Designing a minibinder against MntR

The surface that the binder covers on MntR, a bacterial transcriptional regulator, is made of helices and loops, with aromatic and aliphatic side chains lying among charged ones. The binder is a 90-residue miniprotein that meets it with helices 3 and 4.

Target sequence: MLSYTEENYLKALLQLTLEEGREEAGTNELAAYLGVKPATATAMLKKLREKELIEYERYGKITLRPAGRKSALEVLRKHRLWETFLYEKMEFTWDEVHEVAEQLEHIQSSKLVNKLDKFLGYPKFDPHGDPIPTAEGELKAIPRKTLSQIEVGESCVMVAVRDNSAPFLQYVVQLGLGINNKIKVLARQPYDAQLEIEVNGQKSTVSQKFAENIFVV

Starting binder sequence: MSASLRKQRAAYRKVLIALKYSEAEREEKMAQYDERVEKAGGNLQELLIAYIEEYIERVERRSPDDDDEEEAAELELEQSVIAMHILASQ

Predicted structure:
């Protein structure tokens, strides 16, 4: 049975490699992602290698082995199902669910998790618009445009966020943005690519970096 | 009883007050809560899992057209207790 820390590392490795479309992650990158010292990460990675969950190569490159990938997908599935439960049934907001789901994702009951999945109606996406891994361990990346890629004068619909941090999500809400909201791009500054947008009749100016974290269709 | 268990027990009592249970009803619910804690071996995660499972089962058996006020009250209590356990564990 894996510890909470071991599961957190495996999930982080999956997320780092999945989002960038690569097979490998670096040790320093992983340590930064998890908010731990590199030496701490190295010690855990040796344990995960001994359990045959990862390949830990020279120069600090890390690859998930099949067993490690399977474990990471199950932890991620639990995380996103718990976020969906908290959001839809327990009146948590989308900026509150991540921290709680980090605690709940380690519950070791396949029966409960499968009941949860069925109870929620086998959701395909979590409250942030992220795809939920299936019970069979399938997770398909769905390419989507970002708000930064929408032409001036065009409208789009927000479907997901890239940045799930509470400060970012609170700012999204402050701007009147949310999943399924329509966004009209009014202008783009030639100098720094800042966007002027309109949502529900309210005009706002957002940075290109912000717009890169909003997925649209 | 540990400090964590005492904290959770006190939070449960506050939930009952917020949901406007009478003093007699609260005494009965507190006794039932204590029995559930003992059955869970004092394990707060096991207790939370039990409440979540009961909540799910109650929602699944309840028809949208049902007007069973006792079932609706139990559902509201279970939802509140789940939220309480989650928030108090932080």
């Amino acid at each position: 049975m894996l510890s909470y820390t071991e599961e957190n590392y495996l999930k982080a490795l999956l997320q780092l490699t999945l989002e960038e479309g690569r097979e490998e992650a670096g040790t320093n990158e992983l340590a930064a992602y998890l908010g731990v010292k590199p030496a701490t990460a190295t010690a855990m990675l040796k344990k995960l290698r001994e359990k045959e969950l990862i390949e830990y190569e020279r120069y600090g490159k890390i690859t998930l082995r099949p067993a490690g990938r399977k474990s990471a997908l199950e932890v991620l599935r639990k995380h996103r199902l718990w976020e969906t439960f908290l959001y839809e049934k327990m009146e948590f907001t989308w900026d509150e669910v991540h921290e709680v789901a980090e605690q709940l994702e380690h519950i070791q009951s396949s029966k409960l998790v499968n009941k949860l999945d069925k109870f929620l109606g086998y959701p395909k996406f979590d409250p942030h618009g992220d795809p939920i891994p299936t019970a069979e361990g399938e997770l398909k990346a769905i390419p989507r445009k970002t708000l930064s890629q929408i032409e001036v004068g065009e409208s789009c619909v927000m479907v997901a966020v890239r940045d799930n941090s509470a400060p970012f999500l609170q700012y999204v809400v402050q701007l009147g943005l949310g999943i399924n909201n329509k966004i009209k791009v009014l202008a783009r500054q030639p100098y720094d690519a800042q966007l002027e947008i309109e949502v529900n009749g309210q005009k706002s100016t957002v940075s290109q970096k912000f717009a890169e974290n909003i997925f649209v269709v | 009883m540990s400090a964590s268990l005492r904290k959770q027990r006190a939070a449960y009592r506050k939930v009952l007050i917020a949901l406007k249970y009478s003093e007699a009803e609260r005494e009965e619910k507190m006794a039932q809560y204590d029995e559930r804690v003992e059955k869970a071996g004092g394990n707060l995660q096991e207790l939370l899992i039990a409440y979540i499972e009961e909540y799910i089962e109650r929602v699944e058996r309840r028809s949208p057209d049902d007007d069973d006020e006792e079932e609706a009250a139990e559902l509201e209590l279970e939802q509140s207790v789940i939220a309480m356990h989650i928030l108090a564990s932080q």

All structures and binding effects here are predictions from computer-built interfaces, not measurements. Each design is made from, and compared with, the best one so far, called the parent sequence.

What does Q to K at position 79 do? In helix 4, this glutamine lies against target M90 and hydrogen-bonds to the backbone of target K89.

Result: Predicted affinity rises, and this becomes the parent sequence. The lysine gives up the hydrogen bond but keeps M90 and forms a salt bridge with target E91. Pairing opposite charges probably accounts for the gain.

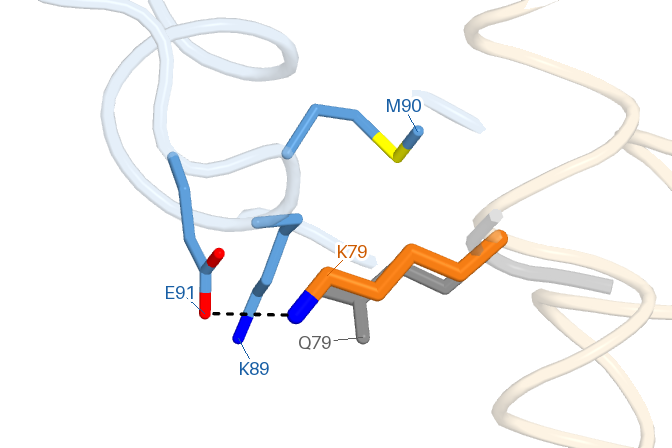
Q to K at position 79 near target K89, M90 and E91, with the old side chain gray, the new one orange and target residues blue. The close-ups each come from a single predicted structure, whose polar contacts are dashed; the text follows the consensus of the predictions, so the two can differ.

What happens with I to F at position 49, I to L at position 52 and K to E at position 79 together? In helix 3, I49 contacts target I107 and L112, and I52 contacts target W82. Binder K79 pairs with target E91.

Result: The design underperforms badly in silico, and no reliable binding arrangement emerges. Repulsion from E91 and reshaped hydrophobic side chains are both plausible causes, but they cannot be separated.

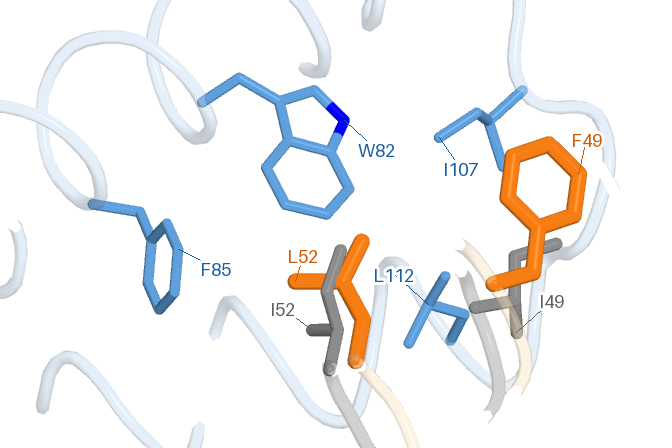
I to L at position 52 and I to F at position 49, with target W82, F85, I107 and L112.

Does E to R at position 35 matter? This helix 2 glutamate makes no lasting contact with the target.

Result: Computed binding goes down. The arginine also stays clear of the target, so contacts do not explain the loss.

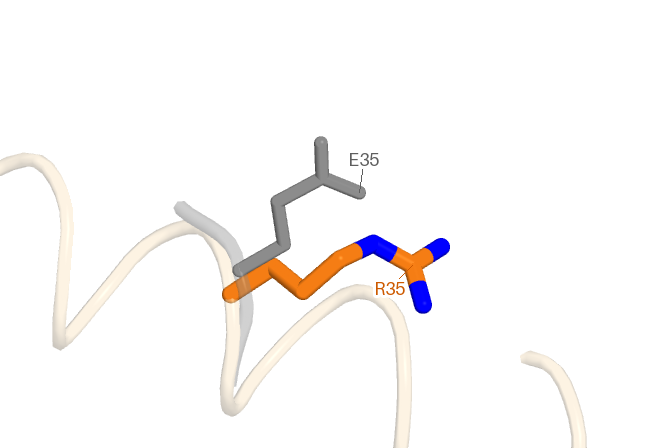
E to R at position 35, with no target residue near enough to draw.

How does L to I at position 48 fare? This helix 3 leucine only grazes target L104.

Result: The replacement is predicted to be damaging. Isoleucine loses even that touch, although binder Y55 gains a hydrogen bond to the backbone of target K89. Branching close to the backbone may leave the side chain poorly shaped to reach L104.

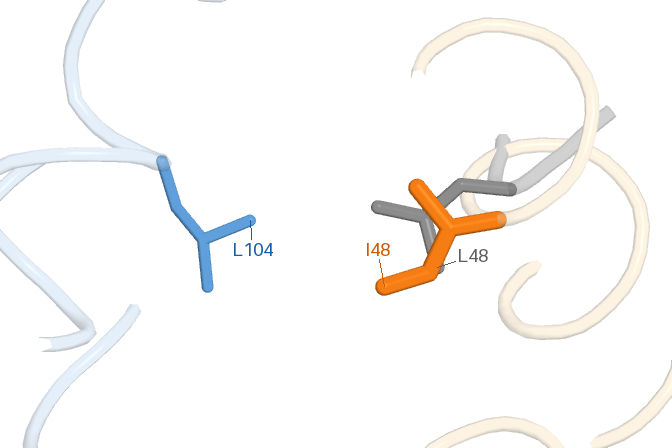
L to I at position 48, beside target L104.

What about E to D at both positions 57 and 78? In the parent sequence, neither the helix 3 nor the helix 4 glutamate holds a consistent target contact.

Result: The pair outperforms the parent sequence in silico, and both replacements are carried forward. D57 forms a salt bridge with target K115, while D78 stays unengaged. Binder E53 and I56 also meet K115, and binder I52 reaches target L112, though binder I86 loses target V100. A closer fit around K115 is a likely reason, but neither replacement is tested alone.

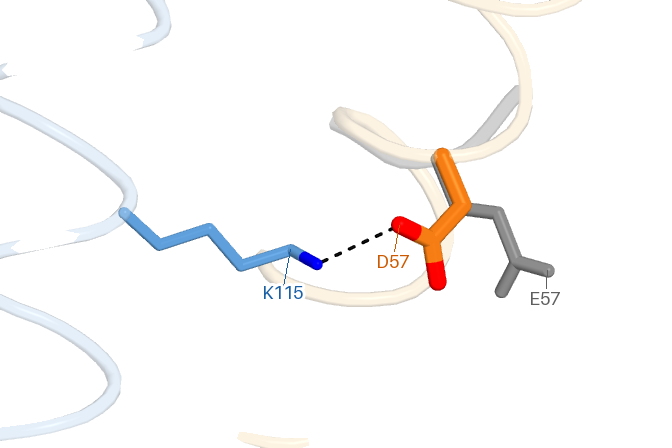
E to D at position 57, beside target K115.

How do L to W at position 48 and K to R at position 79 combine? Binder L48 brushes target L104, and binder K79 contacts target M90 and E91.

Result: Predicted affinity falls sharply. W48 rests against L104, and binder I86 gains target F92 and V100. R79 keeps M90 but trades the salt bridge for a hydrogen bond to the backbone of target K89. The lost charge pair or the bulk of tryptophan could outweigh the added contacts.

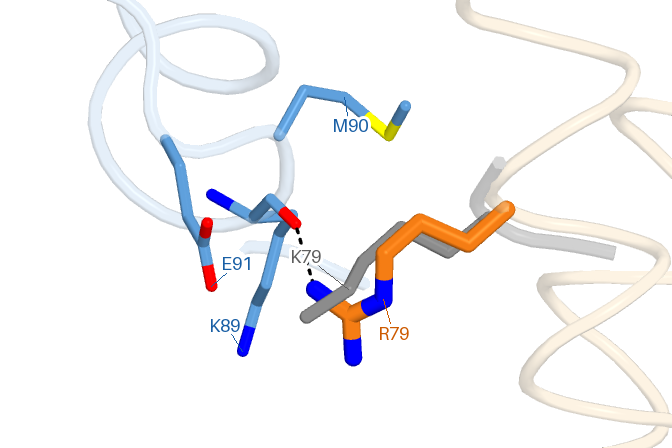
K to R at position 79, with target K89, M90 and E91.

What follows from I to V at position 56 with K to Q at position 79? In helix 3, I56 touches target K115 and F119, while binder K79 pairs with target E91.

Result: Computed binding goes down steeply. The shorter valine keeps only F119, and binder E53 also loses K115. Glutamine returns to the target K89 backbone, without a salt bridge. That reverses an earlier gain and probably contributes, though the valine's share is unknown.

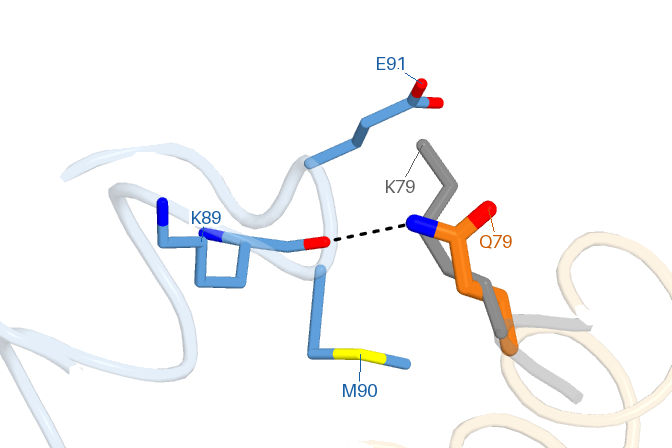
K to Q at position 79, with target K89, M90 and E91.

What is the effect of I to R at position 56, V to K at position 59 and K to W at position 79? Binder I56 and V59 both lean on target F119, with I56 also meeting target K115. Binder K79 contacts target M90 and E91.

Result: The combination is predicted to be severely damaging, and its placement on the target is uncertain. It puts positive charges where hydrophobic side chains covered F119 and removes the partner for E91; either could be responsible.

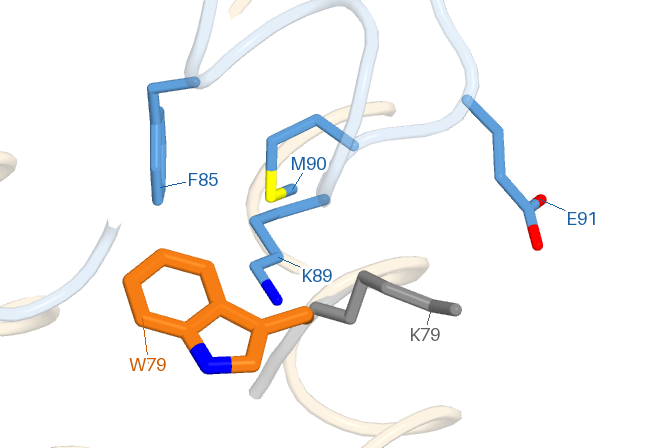
K to W at position 79, overlaid on the earlier design's pose, with target F85, K89, M90 and E91.

What does E to D at position 53 change? This helix 3 glutamate lies along target K115.

Result: The design underperforms in silico. Aspartate adds a salt bridge with K115, and binder I56 and I86 gain target L116 and V100 respectively, but binder I52 loses target L112. That hydrophobic contact may matter more than another charge pair.

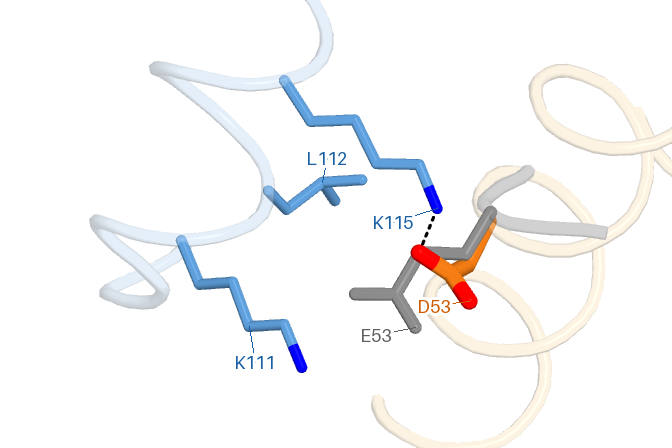
E to D at position 53, with target K111, L112 and K115.

And E to R at position 53? This reverses the charge of the same glutamate beside target K115.

Result: Predicted affinity falls a long way. Arginine only skims target L112 and K115, and binder I52 again loses L112, although binder E60 now pairs with K115 and binder I86 reaches target V100. Both replacements at position 53 seem to disturb the local fit, and arginine probably adds repulsion from the target's lysines.

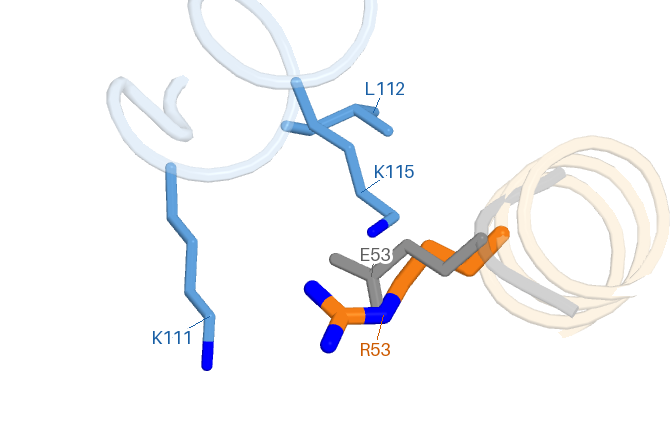
E to R at position 53, with target K111, L112 and K115.

How does K to R at position 79 fare alongside A to P at position 83? Binder K79 contacts target M90 and E91, and A83, also in helix 4, lightly touches target M90 and F92.

Result: The design underperforms by a wide margin in silico. R79 keeps the E91 salt bridge and bonds to the target K89 backbone but leaves M90, and P83 makes no stable contact. Proline tends to break helices, making it a natural suspect, though arginine may share the blame.

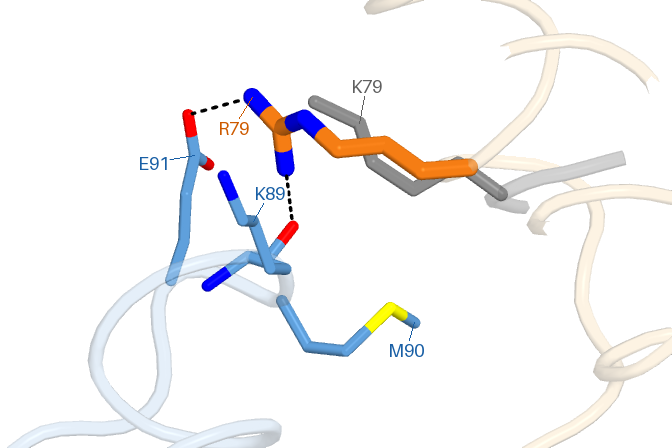
K to R at position 79, with target K89, M90 and E91.

What comes of I to R at position 49, D to S at position 57 and L to Q at position 87? Binder I49 contacts target I107 and L112, D57 pairs with target K115, and L87, in helix 4, rests on target F92.

Result: Computed binding goes far down. R49 keeps only L112, while S57 and Q87 disengage. Binder I52 loses L112 and binder E53 and I56 lose K115, though binder I86 gains target V100. Weakened hydrophobic packing and the missing salt bridge may both contribute.

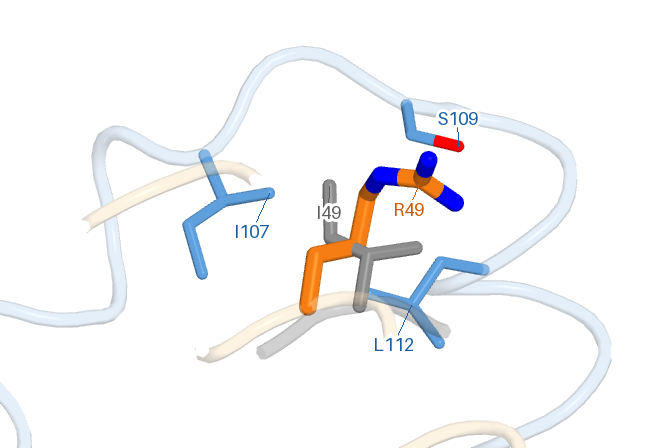
I to R at position 49, with target I107, S109 and L112.

What does E to F at position 60 bring? This helix 3 glutamate sits against target F119.

Result: Predicted affinity falls. The ring contacts target K118 as well as F119, and binder I56 gains target L116, but binder E53 loses target K115. Removing a negative charge near these lysines may cost more than the ring supplies.

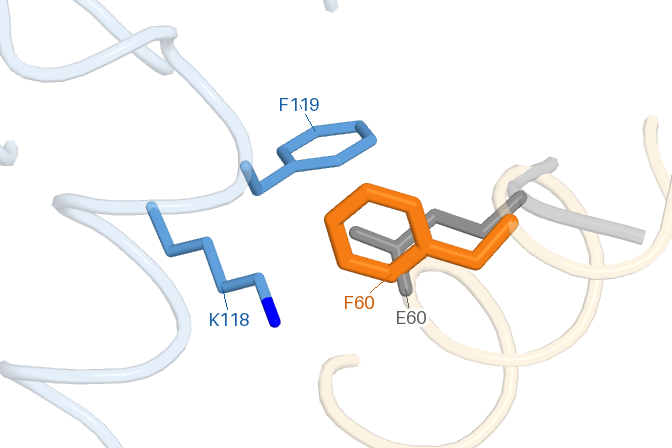
E to F at position 60, with target K118 and F119.

Does I to M at position 82 make a difference? This helix 4 isoleucine contacts target M90.

Result: The replacement is predicted to be tolerated, with about the same computed binding, and the parent sequence stays. Methionine keeps the M90 contact, suggesting that either hydrophobic shape serves here.

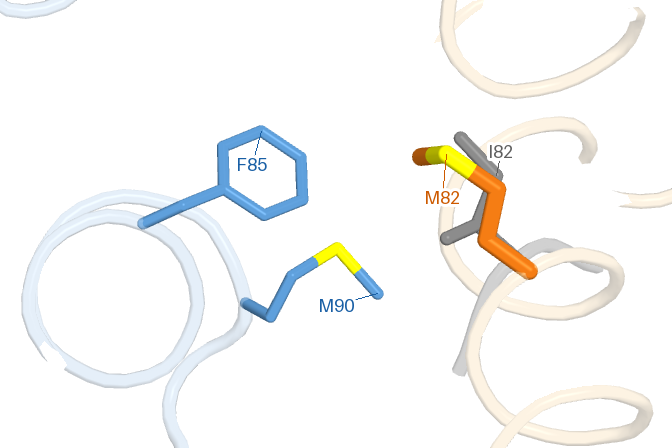
I to M at position 82, with target F85 and M90.

How do Y to N at position 33, L to F at position 48 and A to I at position 83 act together? Binder Y33, in helix 2, has no regular target partner. Binder L48 grazes target L104, and binder A83 grazes target M90 and F92.

Result: The combination is predicted to be advantageous and becomes the parent sequence. F48 nestles against target W82, L104 and I107, while N33 stays unengaged and I83 touches only lightly. Binder I52 gains target F85, binder Y55 gains M90, and binder I86 takes over F92 from binder L87. Phenylalanine may fill this hydrophobic patch better than leucine, isoleucine or tryptophan, but its contribution is not isolated.

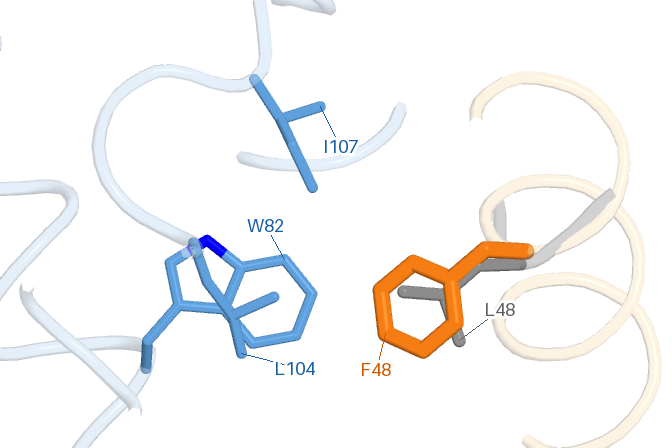
L to F at position 48, with target W82, L104 and I107.

What happens with I to L at position 52, I to E at position 82 and S to R at position 89? Binder I52 contacts target W82, F85 and L112, and binder I82 contacts target M90. Binder S89, in helix 4, has no persistent contact.

Result: Computed binding goes down heavily, and the binder shifts on the target. L52 keeps the same partners, but E82 and R89 engage none. Binder Y55, I56 and E60 lose target M90, K115 and F119 respectively, while binder V81 and M84 move onto M90, with M84 also reaching target L86. A charge in place of the hydrophobic residue at binder position 82 could drive the shift, though the other replacements may contribute.

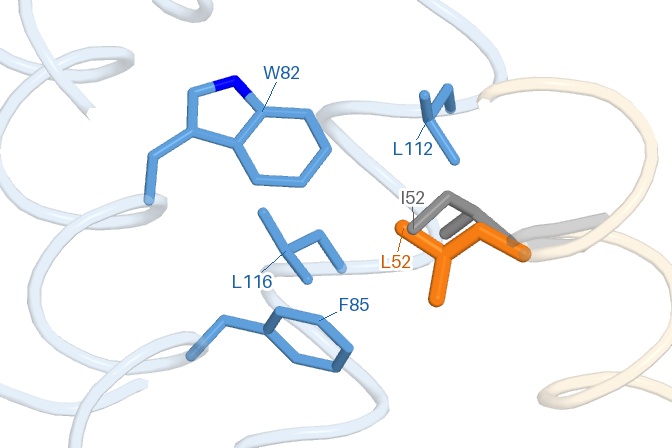
I to L at position 52, with target W82, F85, L112 and L116.

The best design overall carries Y to N at position 33, L to F at 48, E to D at 57 and 78, Q to K at 79 and A to I at 83. It far outperforms the starting binder in silico, and its interface is predicted with confidence.

Final binder sequence: MSASLRKQRAAYRKVLIALKYSEAEREEKMAQNDERVEKAGGNLQELFIAYIEEYIDRVERRSPDDDDEEEAAELELDKSVIIMHILASQ

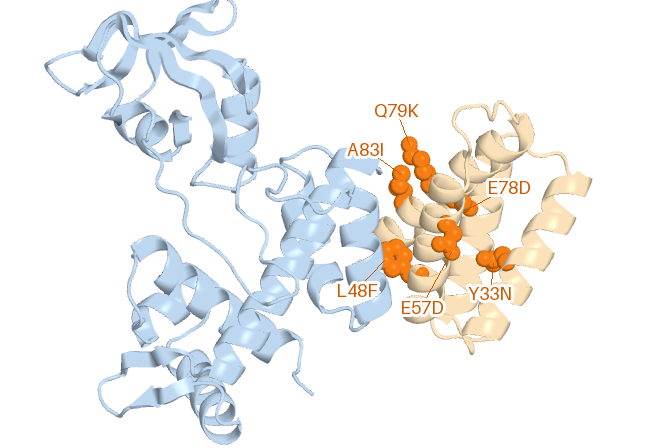
The whole final complex, with the target pale blue, the binder pale orange and side chains that differ from the start as orange spheres.

What does this target want from a binder? The predictions favor a broad hydrophobic face. On helix 3, binder F48, I49 and I52 cover target W82, F85, L104, I107 and L112, with binder Q45 also against I107, while binder Y55, I56 and V59 gather around target F119. On helix 4, binder position 82 takes isoleucine or methionine against target M90, and binder I86 covers target F92 and V100.

Around that face, the predictions favor complementary charges: lysine at binder position 79 for target E91, aspartate at 57 for target K115, and glutamates kept at 53 and 60. They disfavor isoleucine at binder position 48 and arginine at 35 or 53. Charges within the hydrophobic face and proline in helix 4 also look best avoided, though that evidence comes only from combined replacements. An extra contact or salt bridge does not by itself mean higher predicted affinity.